# Designing an antibody Fv against a tRNA ligase B5 domain

The target is the B5 domain of the phenylalanine–tRNA ligase beta subunit from Porphyromonas gingivalis.

Target sequence: LKPHLISLSFEKVNSVIGRTIEPEMVRSILNSLEIRISKEEDGVMTLEVPRYRTDVTRDVDVIEEIMRIYGYNQVEL

Starting heavy chain (HC) and light chain (LC), each numbered sequentially: VH: QVQLVQSGAEVKKPGASVKVSCKASGYTFTKHGMNWVRQATGQGLEWMGWINIGKGRTGYAQKFQGRVTMTRNTSISTAYMELSSLRSEDTAVYYCAREDGIYSGTAADYWGQGTTVTVSS VL: QSVLTQPPSVSAAPGQKVTISCSGSSSILKFFEFSWYQQLPGTAPKLLIYDNDKRPSGIPDRFSGSKSGTSATLGITGLQTGDEADYYCGTLDFSQGRSVVFGGGTKLTVL

Computed backbone of the complex, before any changes:
């Protein structure tokens, strides 16, 4: 099966989470989720999401996973 | 063809709990999330929370955190919302509303008929 | 939490047009699509517009939507008495985790 492709910008990740996250931290988190970045261009990532992640189909789903791993409950807002 | 059928009206005393059911048909239940939304008489729509049906993961509005529980039983295509420590301000019509069919959409495309919950002493 | 502000009421004669505004309070809303719901008296809400400007099957093209920044607009042309209802905008919000926010609603009266 082909992976599901999702476009996601670093700007949107930072804005939604409410903090600027180091790009390398974002890449590391995505790698830990088995989400491959097939392309990065002008601050936008093209993400390959494994088909077994049926709950991750849109960019906001990926952001939610990033928030969870980044320690959402530990972020001061 | 998509249909959400909710359980019947409830009358409760303050301090009690209510559990509203929402039986889905006409689509693959596990492929859509479910919102719960309430509406007091003459008032607007108030989002209570959401459940990812496939995974069972939930998110609740801060106002209801600690009092609301959303669950589902995938074998009978039914979602549930339980609200505890009821107060008169909880008197409202409670709706289940399906997330749209593009996986994790931002719209509620089909709504149940509503369940009236009346909290009175 | 982000707030969506709508006018409490609008009115117009049959055959005319109206617009209903939905103004968002937070810049994060520029990232999310808006939806619109029609609630006829005594009934559940019904999806009217999704993804800012798209109509579900069965919704006539006299209903339209648009988004600008953090604000959305519902347009209704060729008003009919059956359009008399409450109208709500809605969108995602992440200010307190993933959630949905609705506008306060607009009562449309067709005179």
């Amino acid at each position: 099966l082909k992976p599901h492709l999702i476009s996601l910008s670093f700007e949107k990740v930072n804005s939604v989470i409410g903090r600027t996250i180091e790009p390398e931290m974002v890449r590391s988190i995505l790698n830990s989720l088995e989400i491959r970045i097939s392309k990065e261009e002008d601050g936008v990532m093209t993400l390959e999401v494994p088909r077994y992640r049926t709950d991750v189909t849109r960019d906001v789903d990926v952001i939610e996973e990033i928030m969870r791993i980044y320690g959402y409950n530990q972020v001061e807002l | 063809q998509v249909q959400l059928v909710q359980s019947g009206a409830e009358v409760k005393k303050p301090g009690a709990s209510v559990k509203v059911s929402c039986k889905a048909s006409g689509y693959t239940f596990t492929k859509h999330g479910m919102n719960w939304v309430r509406q007091a008489t003459g008032q607007g729509l108030e989002w209570m929370g959401w459940i990812n049906i496939g995974k069972g993961r939930t998110g609740y509005a801060q106002k209801f955190q600690g009092r609301v529980t959303m669950t589902r039983n995938t074998s009978i295509s039914t979602a549930y919302m339980e609200l505890s420590s009821l107060r008169s301000e909880d008197t409202a019509v409670y709706y289940c509303a399906r997330e749209d069919g593009i996986y994790s959409g931002t719209a509620a495309d089909y709504w149940g008929q509503g369940t009236t919950v009346t909290v009175s002493s | 939490q982000s707030v969506l502000t709508q006018p409490p009421s609008v009115s117009a004669a049959p055959g005319q047009k109206v617009t209903i505004s939905c103004s968002g309070s937070s810049s994060i809303l520029k990232f999310f699509e808006f939806s619109w719901y029609q609630q006829l008296p005594g009934t559940a809400p019904k999806l009217l517009i999704y993804d800012n400007d798209k109509r579900p099957s069965g919704i006539p093209d006299r209903f339209s939507g648009s988004k600008s920044g953090t604000s959305a607009t519902l347009g209704i042309t060729g008003l009919q008495t059956g359009d008399e209802a409450d109208y709500y905008c809605g969108t995602l919000d992440f200010s307190q985790g993933r959630s949905v926010v609705f506008g306060g609603g607009t009562k449309l009266t067709v005179l």

All structures, and all verdicts on whether binding rises, falls or holds, come from computation rather than measurement.

## The CDR3 loops and HC CDR2

What do HC Asp100 to Leu, HC Gly105 to Ala and LC Phe94 to Ile do to the starting design?

Result: Predicted binding is reduced. Neither design docks reliably, so contacts cannot explain why. The start remains the template, the best design so far, on which each variant is built.

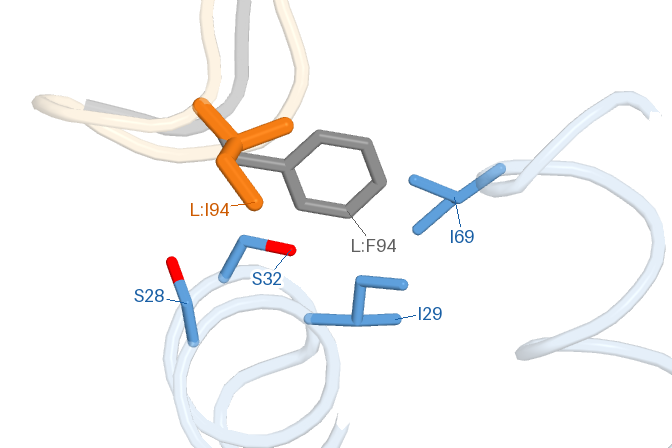
LC Phe94 to Ile, with the old binder overlaid on the new pose: old side chain gray, new orange, and target Ser28, Ile29, Ser32 and Ile69 blue. Each close-up shows one of several predicted models, with close polar atoms joined by dashes; some don't hold up in repeat predictions, and the text doesn't count them.

How does HC Gly105 to Tyr fare alone?

Result: Predicted binding is essentially unchanged. The pose is still uncertain, and the template stays.

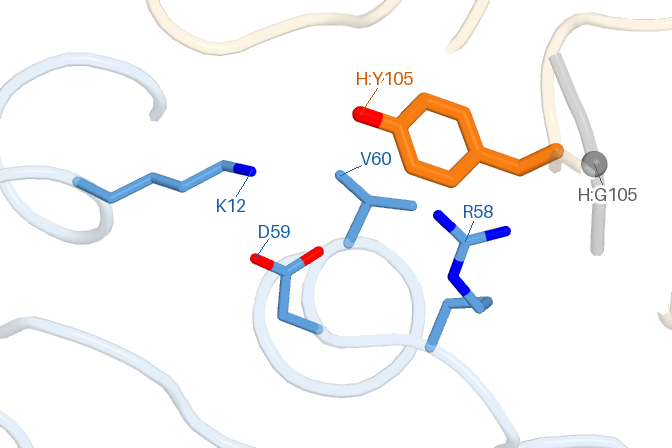
HC Gly105 to Tyr, with target Lys12, Arg58, Asp59 and Val60.

What follows from HC Asn52 to His, HC Glu99 to Asp and HC Ile102 to Asp?

Result: Computed binding goes up, and this variant becomes the template. A credible pose appears, in which HC His52 hydrogen-bonds to the target Thr54 backbone and rests against target Thr54 and Asp55. HC Asp102 hydrogen-bonds to target Thr57, while HC Asp99 makes no lasting contact. Polar groups seem to suit this polar target loop, but no single substitution can take the credit.

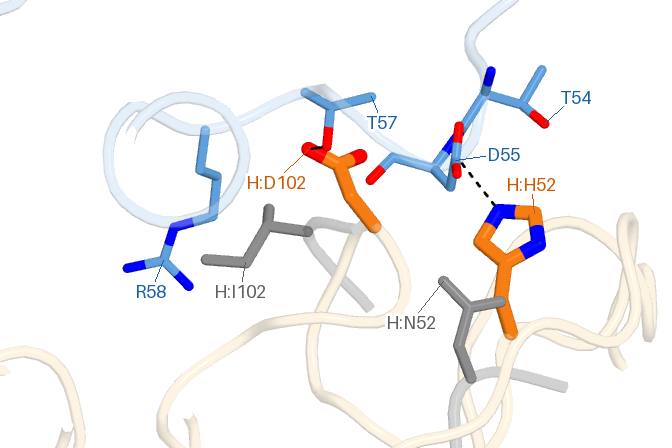
HC Asn52 to His and Ile102 to Asp, with target Thr54, Asp55, Thr57 and Arg58.

What happens with LC Phe94 to Ile?

Result: Computed binding goes down sharply. The phenylalanine lies against target Val16, Val60 and Glu64, whereas the isoleucine variant has no dependable pose. Both residues are hydrophobic, so this helical patch probably needs the ring's size or flat shape.

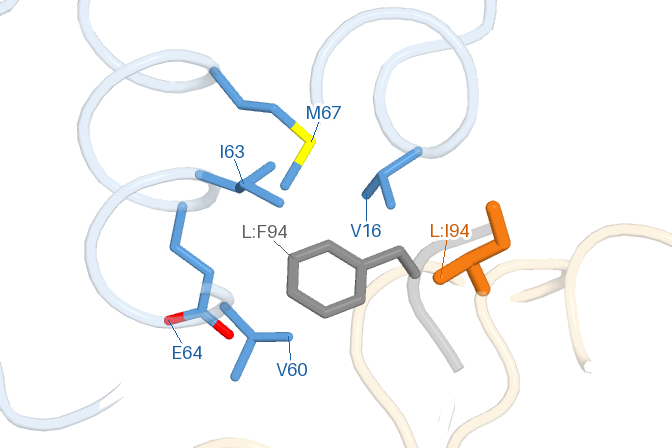
LC Phe94 to Ile, with target Val16, Val60, Ile63, Glu64 and Met67.

What about HC Lys55 to Asp, HC Ser104 to Trp and LC Glu33 to Trp?

Result: The variant is far inferior by the score and cannot be placed reliably. In the template, HC Lys55 hydrogen-bonds to the target Tyr52 backbone and touches target Asp55, HC Ser104 hydrogen-bonds to target Asp61, and LC Glu33 has no stable partner. Charge repulsion near target Asp55 or tryptophan's bulk could be responsible.

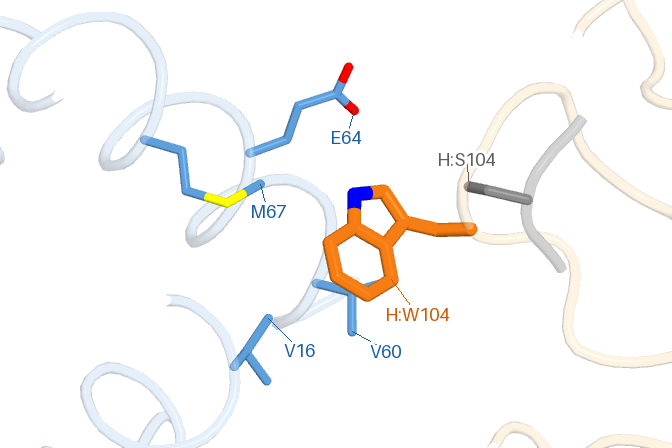
HC Ser104 to Trp, overlaid on the new pose, with target Val16, Val60, Glu64 and Met67.

What does returning HC His52 to Asn do?

Result: Predicted binding is reduced. Asparagine only grazes target Thr54 and Asp55 and lacks histidine's bond to the backbone. HC CDR3 gains hydrogen bonds, but LC Arg98 loses its salt bridge to target Asp61. This isolated reversal suggests that the larger histidine helps seat the binder.

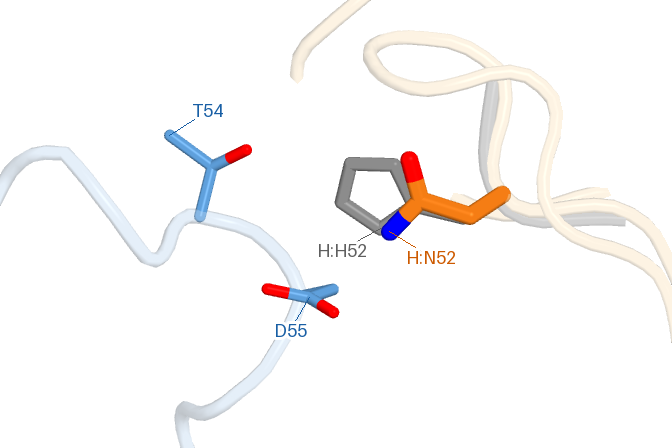
HC His52 to Asn, with target Thr54 and Asp55.

## The CDR3 loops and the surrounding loops

How do LC Glu33 to Trp and LC Phe94 to Val fare together?

Result: Predicted binding is greatly reduced, and the pose becomes uncertain. Since LC Glu33 has no regular contact, removing the ring from target Val16, Val60 and Glu64 is the likelier cause, as with isoleucine, though the tryptophan may contribute.

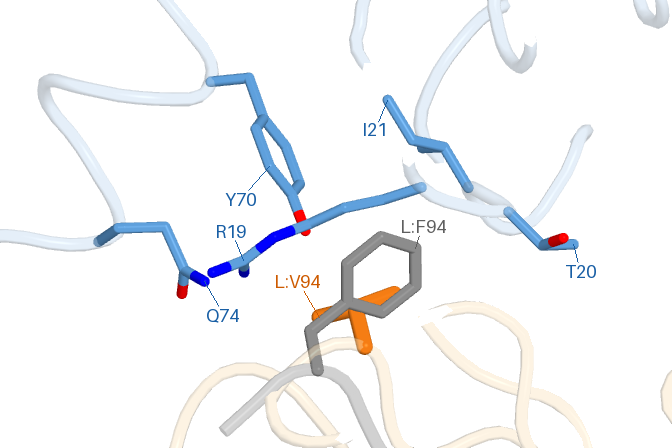
LC Phe94 to Val, overlaid on the new pose, with target Arg19, Thr20, Ile21 and Tyr70.

What comes of HC Asp100 to Gly, HC Ser104 to Phe and LC Arg98 to Tyr?

Result: Computed binding drops steeply, leaving no trustworthy pose. In the template, HC Asp100 merely brushes target Arg58, but HC Ser104 hydrogen-bonds to target Asp61 and LC Arg98 forms salt bridges with target Asp61 and Glu64. Aromatic rings are plausibly poor replacements beside these acids.

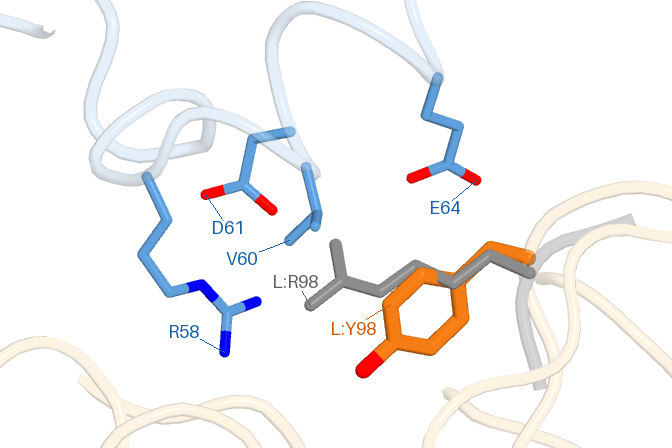
LC Arg98 to Tyr, with target Arg58, Val60, Asp61 and Glu64.

What is the effect of HC Lys31 to Asp, HC Gly101 to His and LC Asp53 to Asn?

Result: Predicted binding is improved, and all three enter the template. HC His101 leans on target Arg58, where glycine offers no side chain. The HC Gly105 backbone gains a hydrogen bond to that arginine, and LC Phe94 reaches target Met67. HC position 31 and LC position 53 lack steady contacts before and after, which points to the histidine without isolating it.

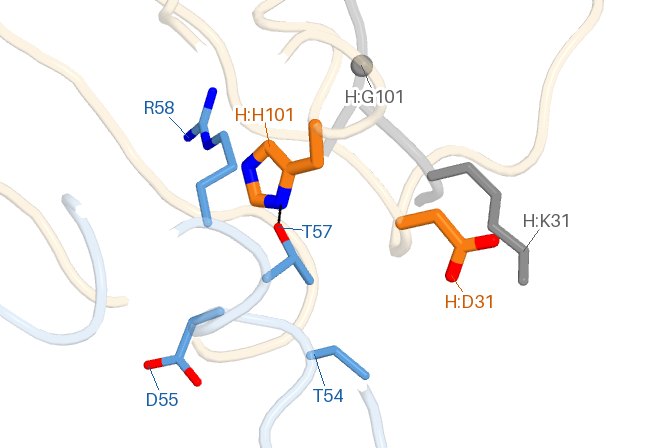
HC Gly101 to His and Lys31 to Asp, with target Thr54, Asp55, Thr57 and Arg58.

## Around target Arg58 and the acidic helix

How does the template respond to HC Gly105 to Tyr and HC Thr106 to Val?

Result: The variant is inferior by the score. Tyrosine hydrogen-bonds to target Lys12 and meets target Val60, but the backbone bond to target Arg58 disappears, which may outweigh those gains. HC position 106 only skims that arginine either way.

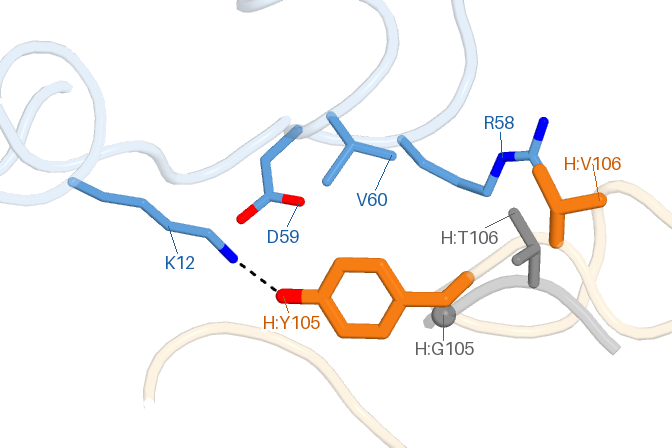
HC Gly105 to Tyr and Thr106 to Val, with target Lys12, Arg58, Asp59 and Val60.

What do HC His52 to Arg and HC Arg57 to Tyr bring?

Result: Computed binding goes down. HC Arg52 trades histidine's bond to target Thr54 for salt bridges with target Asp55, Asp61 and Glu64, and sits near the positive target Arg53. HC Tyr57 contacts target Arg68 but gives up bridges to target Asp55, Glu64 and Glu65, while HC Lys55 loses hold of target Tyr52 and Asp55. Relocating the positive charge apparently costs more than it returns.

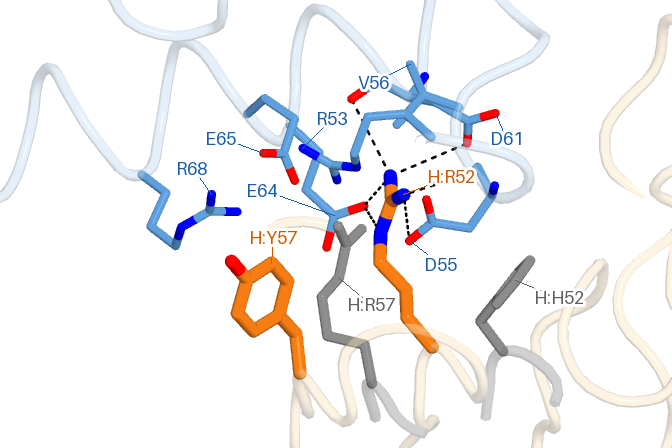
HC His52 to Arg and Arg57 to Tyr, with target Arg53, Asp55, Asp61, Glu64, Glu65 and Arg68.

What does LC Arg98 to Tyr do alone?

Result: Predicted binding is greatly reduced, and no reliable pose remains. Neutral tyrosine cannot reproduce the salt bridges to target Asp61 and Glu64. These appear to anchor the binder, even though LC Arg98 lies near the like-charged target Arg58.

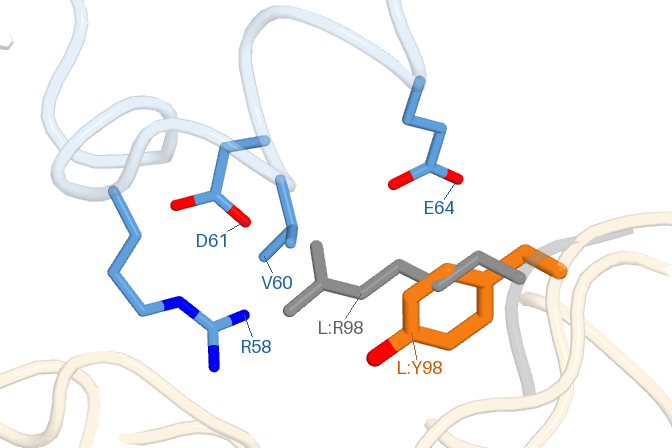
LC Arg98 to Tyr, with target Arg58, Val60, Asp61 and Glu64.

And HC Gly105 to Tyr alone on this template?

Result: Computed binding goes down. Tyrosine hydrogen-bonds to the target Asp55 backbone and touches target Asp61, but glycine's bond to target Arg58 is lost. Although HC His101 gains contacts, HC His52 loses its bond to target Thr54, and HC Asp99 loses the salt bridge it now makes to target Arg58. The added bulk seems to rearrange the interface.

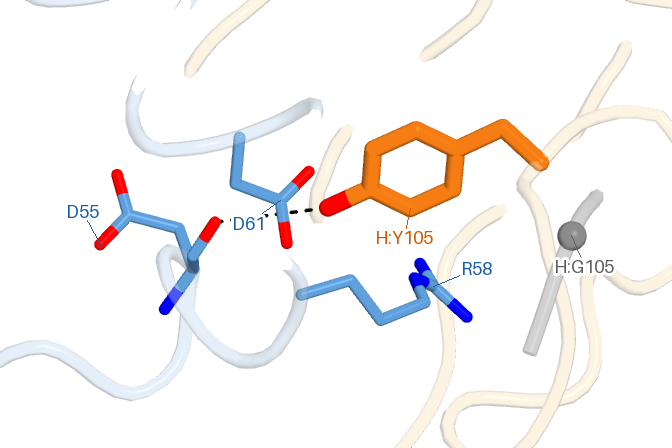
HC Gly105 to Tyr, overlaid on the new pose, with target Asp55, Arg58 and Asp61.

What follows from HC His52 to Asn with LC Arg98 to Leu?

Result: By the score this variant is far inferior, and its placement is uncertain. It removes both the histidine that engages target Thr54 and the charge that pairs with target Asp61 and Glu64. Each position has proved sensitive alone, so both may contribute.

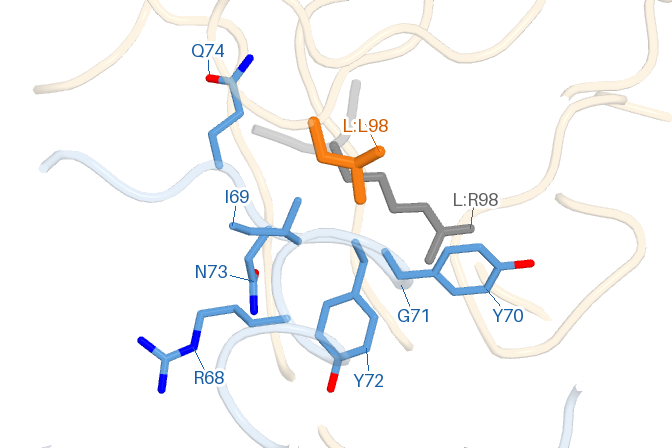
LC Arg98 to Leu, overlaid on the new pose, with target Arg68 through Gln74.

## The CDR2 loops and the base of HC CDR3

What happens with HC Trp50 to Arg and LC Asn52 to Asp?

Result: Predicted binding is slightly improved, and both substitutions join the template. Neither position contacts the target consistently before or after, so contacts leave this small gain unexplained.

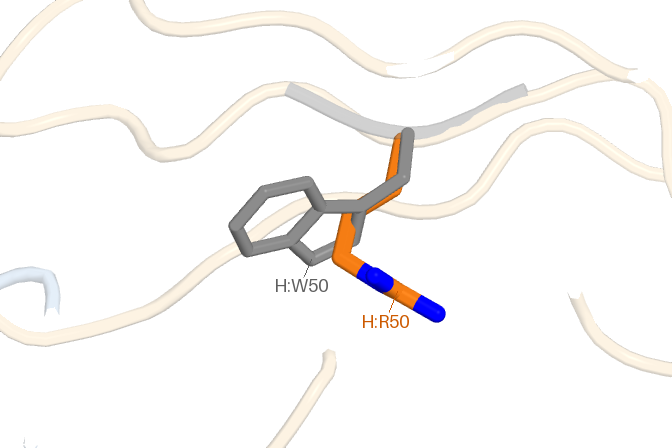
HC Trp50 to Arg, with no target residue near enough to draw.

How does HC Gly105 to Tyr fare in this setting?

Result: Computed binding goes down slightly. Tyrosine rests on target Asp61, while target Arg58 again loses its bonds to HC positions 105 and 99. New links to that arginine from the HC Tyr103 backbone and LC Glu33 may soften the loss.

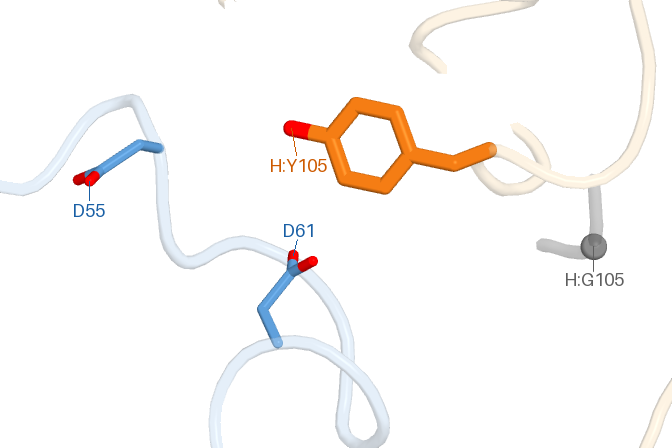
HC Gly105 to Tyr, overlaid on the new pose, with target Asp55 and Asp61.

What about HC Asp99 to Arg, LC Asn53 to Asp and LC Leu92 to Pro?

Result: Predicted binding is much reduced, with no convincing pose. In the template, HC Asp99 pairs with target Arg58 and LC Leu92 sits against target Val60. The charge reversal could repel the arginine and proline could distort LC CDR3, but the effects are not separated.

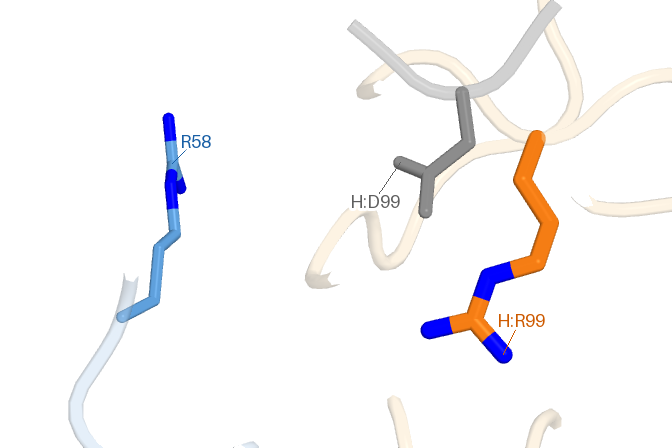
HC Asp99 to Arg, with target Arg58.

What does HC Asp100 to Asn do?

Result: Computed binding goes up greatly, making this variant the template. Either residue hardly reaches target Arg58, but neighboring HC His101 now contacts target Asp55 and hydrogen-bonds to target Thr57 through backbone and side chain. The effect looks indirect: a neutral, polar residue of similar size may settle the loop. Leucine and glycine also remove the charge, but appear only alongside other substitutions, in inferior variants.

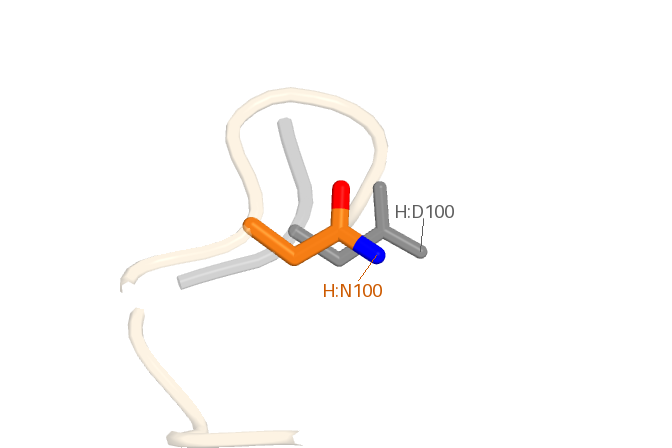
HC Asp100 to Asn, with no target residue near enough to draw.

## The whole interface

This last template is the best overall, with predicted binding far above the start. It carries HC Asp31, Arg50, His52, Asp99, Asn100, His101 and Asp102, plus LC Asp52 and Asn53.

Final sequences: VH: QVQLVQSGAEVKKPGASVKVSCKASGYTFTDHGMNWVRQATGQGLEWMGRIHIGKGRTGYAQKFQGRVTMTRNTSISTAYMELSSLRSEDTAVYYCARDNHDYSGTAADYWGQGTTVTVSS VL: QSVLTQPPSVSAAPGQKVTISCSGSSSILKFFEFSWYQQLPGTAPKLLIYDDNKRPSGIPDRFSGSKSGTSATLGITGLQTGDEADYYCGTLDFSQGRSVVFGGGTKLTVL

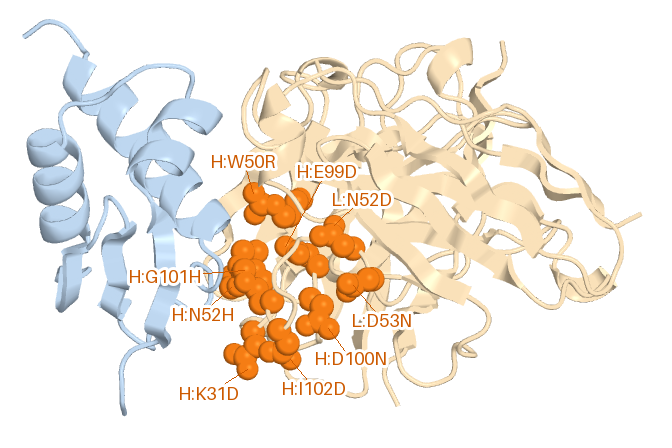
The final complex, with the target pale blue, the binder pale orange and side chains that differ from the start as orange spheres.

Against the target's helices, the predictions favor hydrophobic packing bordered by positive charge. An aromatic LC Phe94 covers target Val16, Val60, Ile63, Glu64 and Met67, supported by LC Phe31, Phe32 and Leu92. LC Arg98 pairs with target Asp61 and Glu64, HC Arg57 with target Asp55 and Glu65, and, in the final model, HC Arg50 with target Glu64.

Along the target loop from Tyr52 to Arg58, they favor polar partners. HC His52 and Lys55 bond to its backbone, and HC His101, helped by Asn100 beside it, engages target Thr57 and Arg58. An acidic HC Asp99 and the HC Gly105 backbone also hold that arginine.

The predictions argue against smaller aliphatic residues at LC 94, uncharged residues at LC 98, asparagine at HC 52 and tyrosine at HC 105. Large aromatics at HC 104 are also suspect, though tested only in combination.